# A minibinder for a DUF1573 domain-containing protein from Segatella copri

Target sequence: MKKLFFLLWMTGIGCLTMAKNPVGKIEFEKTSFHFGTFEKRIVRTCVFVFKNTGSAPVVINQVNTTCNCTSVRFAQIPILPNKKGYITVIYDGKYYNKGHFRKSIDVWSNAENGMVRLFISGTTK

Starting binder: DPPPMYYEFDTKDPEEIFEIMMGMIENENGYHPSVKDYEEYIKEFKKSANYQNSEDLKKAVKLLEEKLEELKAQ

Computed backbone of the complex, before any changes:
């Protein structure tokens, strides 16, 4: 009787533990964008595309940049499972030194993989 | 004068650029963007410094304008 009861209990627990809580997952198509060479007075804009490959909505909580030369526009709505989200990154190097740059963008969300780091790079003349 | 702004997409395919533009509008305005939301984005893309010399951007904006006209007809 105890062994049979234990087997039924273990089967029930196994089923429960296989039923994961719904979580979002962020999958970016690319995590780097290269602007090439351009005059520093020109504002350059690119768009990073991701897909929610998880089973719950993804909400982007915060996006951090490393300097005032880099700003972002990002999804203001929950991104539903199997839907795409978009992050627009804007580089304005007018008040910064000419030369090579590489800037990181940290995307914080409720997704299972948490923070994702993006990069932009280029050379201003 | 405002600085020139270039929109860069990691694709040359106008249909892919159009899908990204649609996604940008929806991401900021919801799944049912208004006619005004579309008009503001079309205006922004047409003001970009690289619009006049980019056939890919012109074709993508044309697809966006066709979407706008579909919404107006509803």
């Amino acid at each position: 009787m105890k062994k049979l009861f234990f087997l039924l209990w273990m089967t029930g627990i196994g089923c429960l533990t296989m039923a994961k809580n719904p979580v979002g997952k962020i999958e970016f198509e690319k995590t780097s964008f290269h602007f090439g060479t351009f005059e520093k007075r020109i504002v350059r804009t690119c768009v990073f595309v991701f897909k929610n490959t998880g089973s719950a909505p993804v909400v982007i909580n915060q996006v951090n940049t490393t300097c005032n030369c880099t700003s972002v526009r990002f999804a203001q709505i929950p991104i539903l499972p199997n839907k795409k989200g978009y992050i627009t990154v804007i580089y304005d190097g007018k008040y910064y030194n000419k030369g090579h740059f590489r800037k990181s963008i940290d995307v914080w969300s409720n997704a299972e993989n948490g923070m994702v780091r993006l990069f932009i790079s280029g050379t201003t003349k | 004068d405002p600085p020139p702004m270039y929109y860069e997409f990691d694709t040359k395919d106008p249909e892919e650029i159009f899908e990204i533009m649609m996604g940008m509008i929806e991401n900021e305005n919801g799944y049912h963007p208004s006619v005004k939301d579309y008009e503001e984005y079309i205006k922004e893309f047409k003001k970009s410094a690289n619009y006049q010399n980019s056939e890919d951007l012109k074709k993508a904006v044309k697809l966006l304008e066709e979407k706008l006209e579909e919404l107006k007809a509803q």

Every structure and binding outcome here comes from computation, not from experimental measurement.

## The binder's N-terminal loop

The first candidate carries Y6R, D10H and Y31L, and is predicted to bind more weakly than the starting design, our reference. Binder Arg6 puts a positive charge beside target Arg44, His10 gives up the salt bridge to target Lys30, and Leu31 no longer reaches target Leu80. Any of these could contribute.

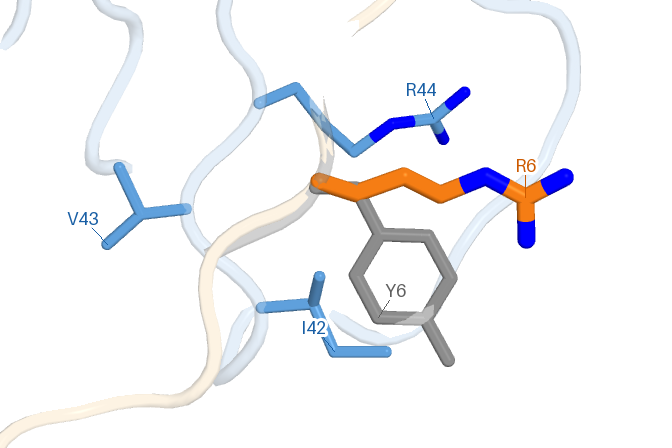
Y6R near target Ile42, Val43 and Arg44, with the old side chain gray, the new one orange and the target blue. In every panel, a dashed line is a polar contact in that particular model; the discussion ignores those that don't recur across predictions.

With E8S alone, predicted binding is improved. Binder Glu8 lay against target Phe33 and Phe35 and formed a salt bridge with Arg44. Serine hydrogen-bonds to that arginine instead, keeping the Phe33 contact and the backbone bond to target Thr45. A small, neutral polar group may sit more comfortably beside aromatic rings than a charge does. This becomes the reference.

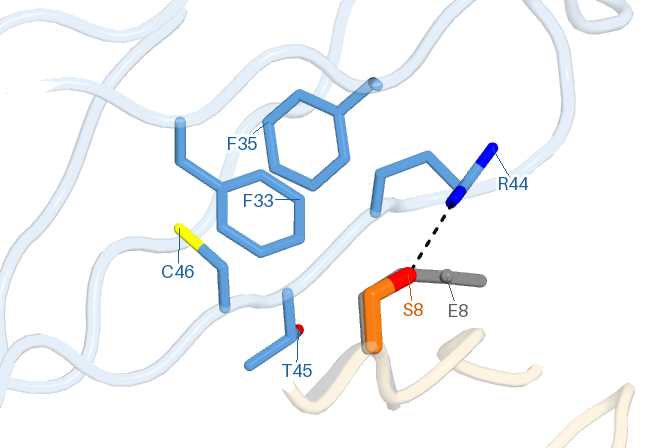
E8S beside target Phe33, Phe35, Arg44 and Thr45.

## The surfaces around target Thr45 and Tyr86

Next come Y6E and N27L, and the candidate is predicted to bind much more weakly. Binder Glu6 gains a salt bridge to target Arg44. On the first helix, however, leucine cannot make the hydrogen bond that Asn27 offered to the backbone of target Tyr86, which may outweigh the gain.

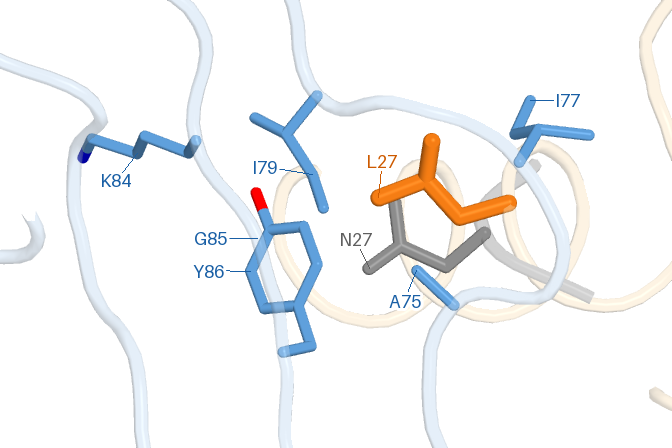
N27L among target Ala75, Ile77 and Tyr86.

Combining M5F, S8E and G23A greatly reduces predicted binding. Binder Met5 touched target Val43, Thr45 and Ile90, whereas phenylalanine keeps only Val43. Position 8 returns to the less favored glutamate, and Ala23's new contact with target Lys84 does not rescue the combination.

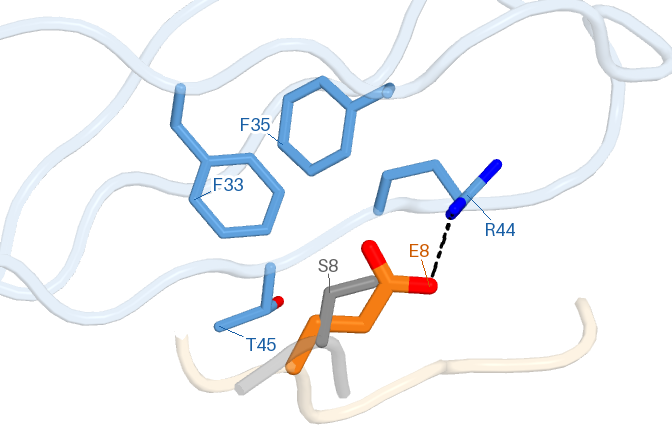
S8E near target Phe33, Phe35 and Arg44.

M5H, S8E and N27R together are also predicted to bind far more weakly. Binder His5 adds a hydrogen bond to target Thr45, while Arg27 bonds to the backbone of target Lys84 in place of Tyr86. With Glu8 back as well, we cannot apportion the loss.

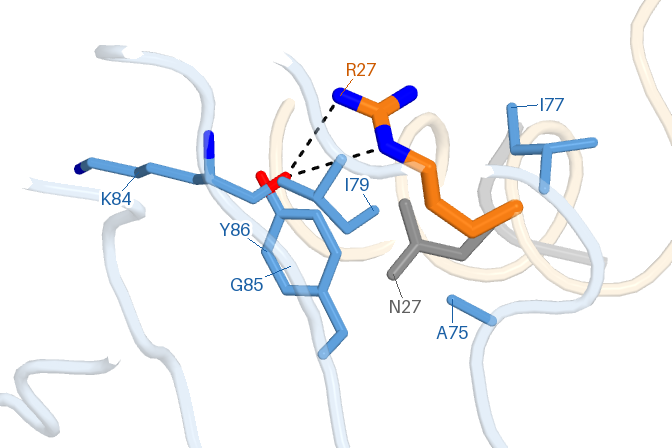
N27R beside target Ile79, Lys84 and Tyr86.

The pair M5T and N27Q is predicted to bind more tightly. Binder Thr5 gives up target Ile90 but hydrogen-bonds to the Thr45 side chain and the backbone of Val43 and Thr45. Gln27 retains an amide and, with it, the bond to target Tyr86's backbone. Both plausibly suit exposed backbone groups, though neither is tested alone. Both enter the reference.

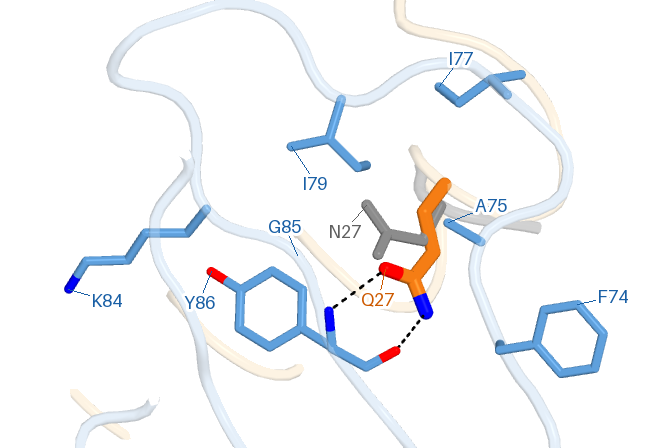
N27Q among target Ala75, Gly85 and Tyr86.

Now take Y7F, Y31F and D56E: predicted binding is improved again. Binder Phe7 rests on target Thr45 as tyrosine did. Phe31 trades a hydrogen bond to target Pro78's backbone, and contact with Leu80, for nonpolar contact with Pro78, while staying on Ile77. Glu56 has no lasting target contact. Binder Gln27 also reaches target Ile79 and Lys84's backbone, so the helix may be better seated. All three substitutions carry forward.

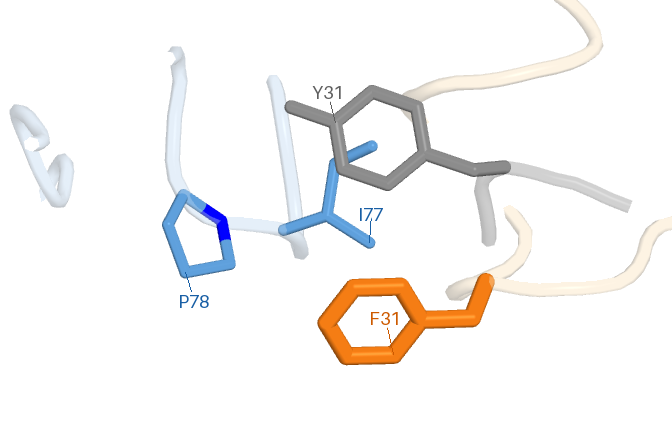
Y31F near target Ile77 and Pro78, with the old binder overlaid on the new pose.

## The site between target Phe33 and Arg44

A candidate with P4Q, S8R and E26A is predicted to bind much more weakly. Binder Arg8 still meets target Phe33 and Phe35, but serine's hydrogen bond to Arg44 is gone, and a positive charge probably suits that neighbor poorly. Gln4 makes a backbone bond to target Val43, and Ala26 loses a glancing contact with target Ile77.

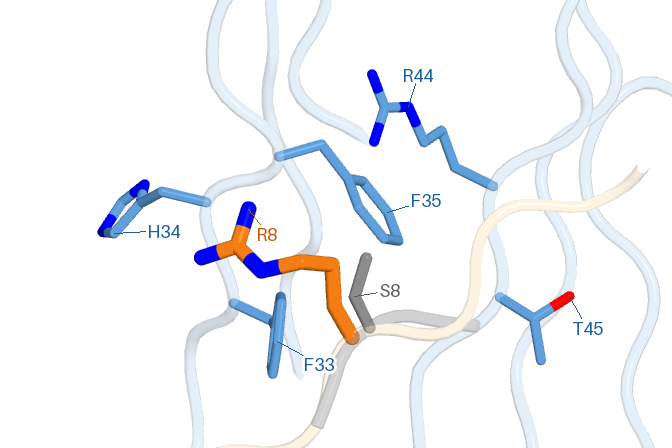
S8R near target Phe33, Phe35 and Arg44.

Predicted binding also falls sharply with T5M, S8G and F31Y. Two of these restore starting residues, with binder Met5 giving up threonine's hydrogen bonds. Gly8 keeps the backbone bond to target Thr45 but has no side chain for Phe33, Phe35 or Arg44, suggesting that this position can be too small.

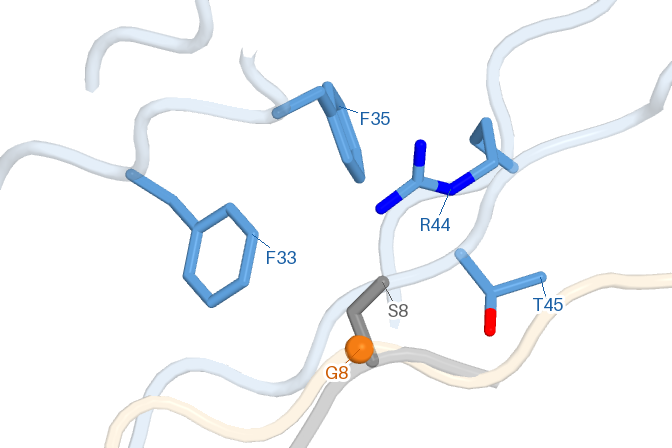
S8G beside target Phe33, Phe35, Arg44 and Thr45.

## Target Val47, Arg73 and their neighbors

For I20R, M24L and E28Q, predicted binding is greatly reduced. Binder Arg20 forms a salt bridge with target Glu29 but leaves Val47, part of the hydrophobic patch isoleucine covered. Leu24 stays on Val47 and adds target Tyr86. Gln28 still hydrogen-bonds to target Thr88 but cannot form a salt bridge with Arg73. Binder Phe31 also loses its hold on target Ile77 and Pro78.

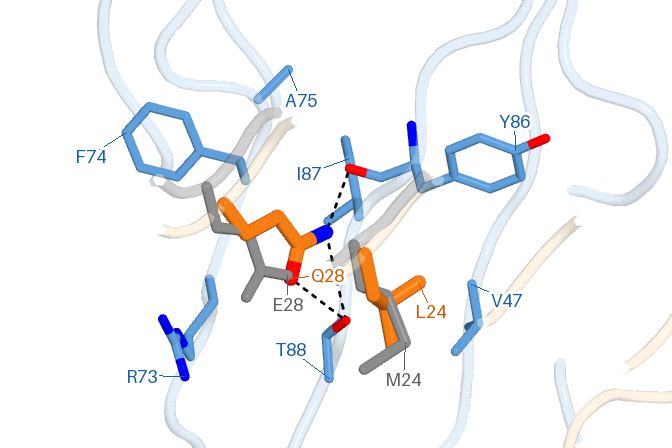
E28Q and M24L near target Val47, Arg73, Tyr86 and Thr88.

F7Q, F9Q and I20R give a candidate predicted to bind far more weakly. It cannot be placed reliably on the target, so its contacts are unknown. The binder's hydrophobic side chains facing target Thr45, Val47 and Val49 have turned polar, which could harm the interface or the binder's own fold.

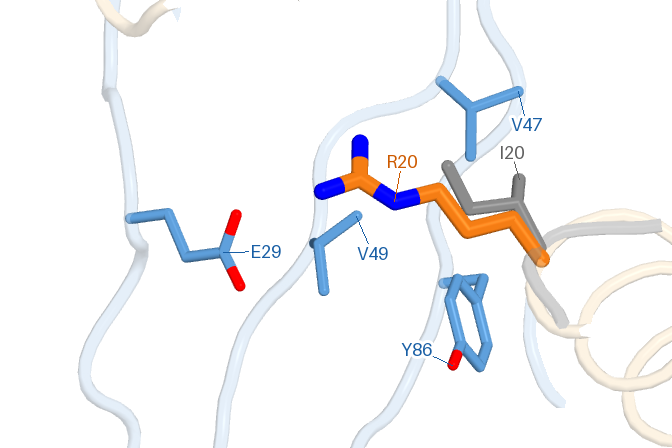
I20R near target Glu29, Val47, Val49 and Tyr86, with the variant overlaid on the earlier pose.

With S8Q, E28W and F31M, predicted binding is again much reduced. Binder Gln8 keeps serine's contacts and adds bonds to the backbone of target His34 and Phe35. But Met31 lets go of target Pro78, and the salt bridges from binder positions 28 and 44 to target Arg73 disappear. Tryptophan resting against the arginine may be a poor replacement for a charge.

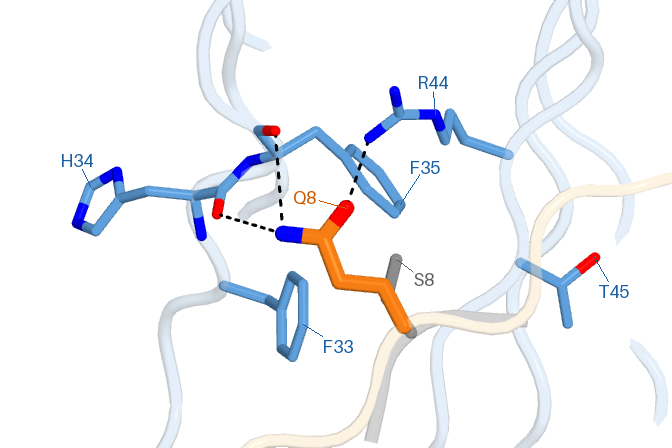
S8Q among target Phe33, His34, Phe35 and Arg44.

The combination F7N, F9M and E28P is predicted to bind much more weakly. No trustworthy arrangement emerges to explain why. The binder loses two aromatic rings, and proline both removes the charge facing target Arg73 and is likely to distort the helix.

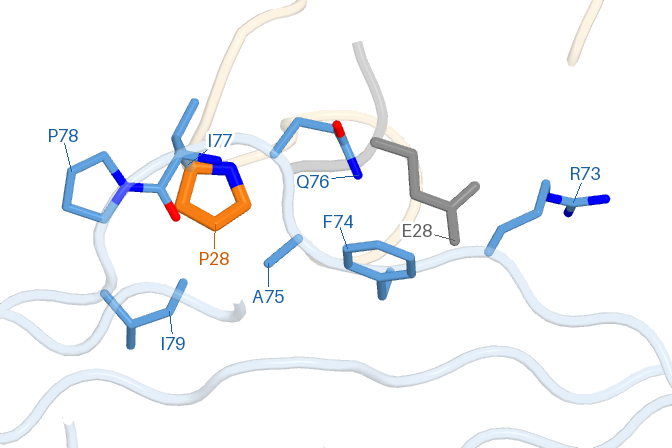
E28P near target Arg73, Phe74 and Ala75, with the variant overlaid on the earlier pose.

Here are T5F, S8E and Y51A, for which predicted binding is reduced. Binder Phe5 touches target Val43 without threonine's hydrogen bonds. Glu8 regains its salt bridge to target Arg44 but loses Phe35, and binder Glu44 parts from target Arg73. Position 51 has no persistent target contact before or after.

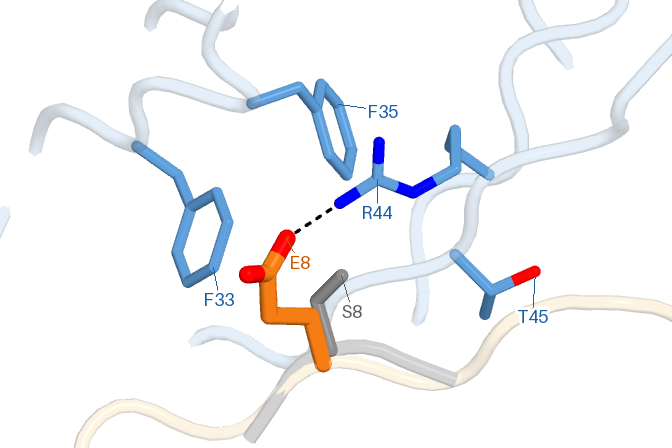
S8E near target Phe33, Phe35, Arg44 and Thr45.

F7L, Q27V and F31L bring a large drop in predicted binding. Binder Leu7 still touches target Thr45, while Leu31 loses target Pro78. Val27 shifts toward target Arg73 and Phe74, losing glutamine's hydrogen bonds to the backbone of Gln76, Lys84 and Tyr86. As with leucine earlier, a nonpolar residue at 27 may leave this backbone poorly partnered.

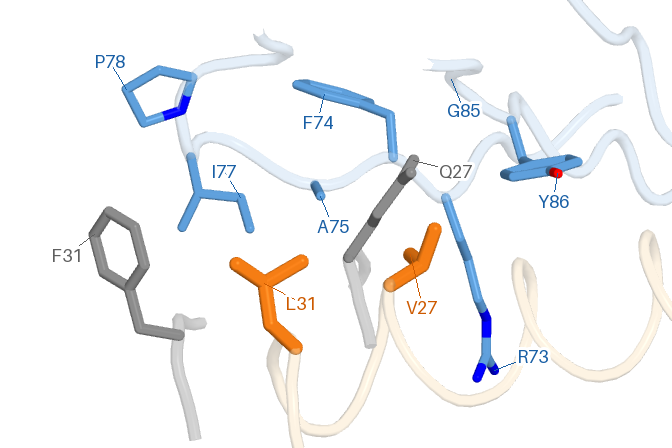
Q27V and F31L near target Arg73, Ala75, Ile77, Pro78 and Tyr86.

The single substitution E28I is predicted to bind far more weakly. Binder Ile28 still touches target Arg73, but the salt bridge and the hydrogen bond to target Thr88 vanish. Binder Glu44 loses its bridge to Arg73 too, and Ser8 and Phe31 shed contacts. Because this change stands alone, it is our clearest evidence that the carboxylate matters.

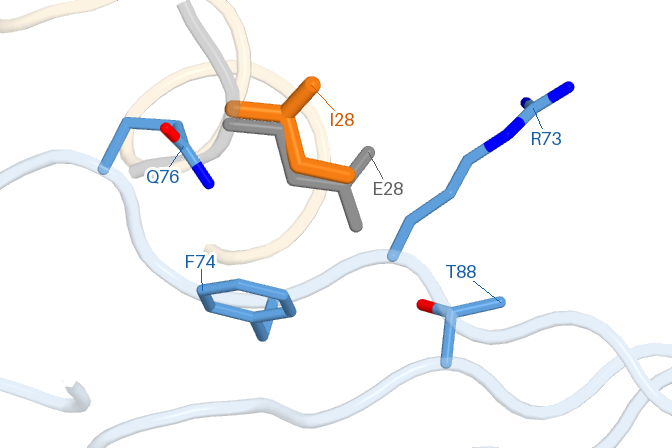
E28I beside target Arg73 and Thr88.

## The surroundings of target Lys30 and Tyr86

When D10E is paired with E26Y, predicted binding is greatly reduced. Binder Glu10 preserves aspartate's salt bridge to target Lys30 and its contact with Phe33, and Tyr26 settles against target Ile77. Binder Ser8 slips off target Phe35, but the contacts do not explain so large a loss.

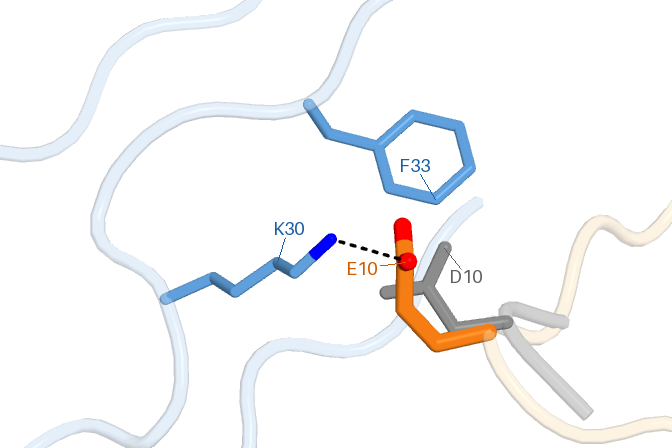
D10E beside target Lys30 and Phe33.

A candidate bearing F9M and G23W is predicted to bind much more weakly. Its position on the target is too uncertain to read contacts from. Binder Phe9 only grazed target Val47, and Gly23 only grazed Tyr86. Tryptophan may not fit where glycine sat, or losing the Phe9 ring may unsettle the binder.

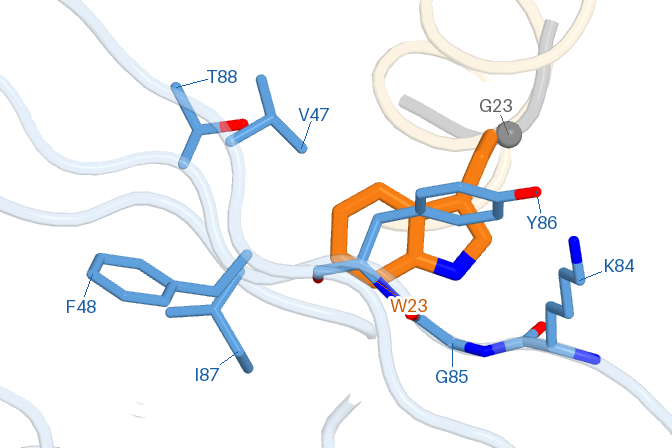
G23W near target Val47, Lys84 and Tyr86, with the variant overlaid on the earlier pose.

## What this target wants from a binder

The best design carries M5T, Y7F, E8S, N27Q, Y31F and D56E. It is predicted to bind far more tightly than the start, with a confidently modelled interface.

Final binder: DPPPTYFSFDTKDPEEIFEIMMGMIEQENGFHPSVKDYEEYIKEFKKSANYQNSEELKKAVKLLEEKLEELKAQ

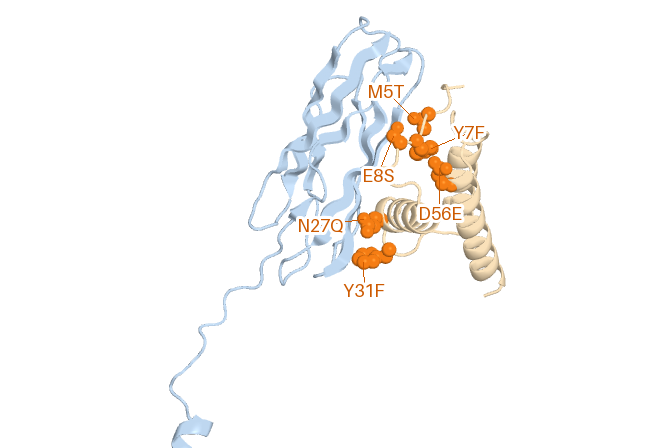
The final complex, with the target pale blue, the binder pale orange and the changed side chains as orange spheres.

Along the binder's N-terminal loop, the predictions favor backbone pairing with target Val43 and Thr45, supported by threonine at 5 and aromatic rings at 6 and 7. Position 8 does best with small, polar serine between target Phe33, Phe35 and Arg44, and Asp10 supplies a partner for target Lys30.

On the first helix and the loop after it, they favor hydrophobic Ile20 and Met24 over target Val47, an amide at 27 for the backbone around target Tyr86, and Phe31 against target Ile77 and Pro78. Binder Glu28, joined by Glu44, provides negative charge for target Arg73.

The best-supported things to avoid are glutamate at 8 and a hydrophobic replacement for Glu28, since each comparison is made with a single substitution. Evidence from combined substitutions also cautions against positive charge near target Arg44, nonpolar residues at 27, arginine at 20, bulk at 23 and replacing binder Phe9.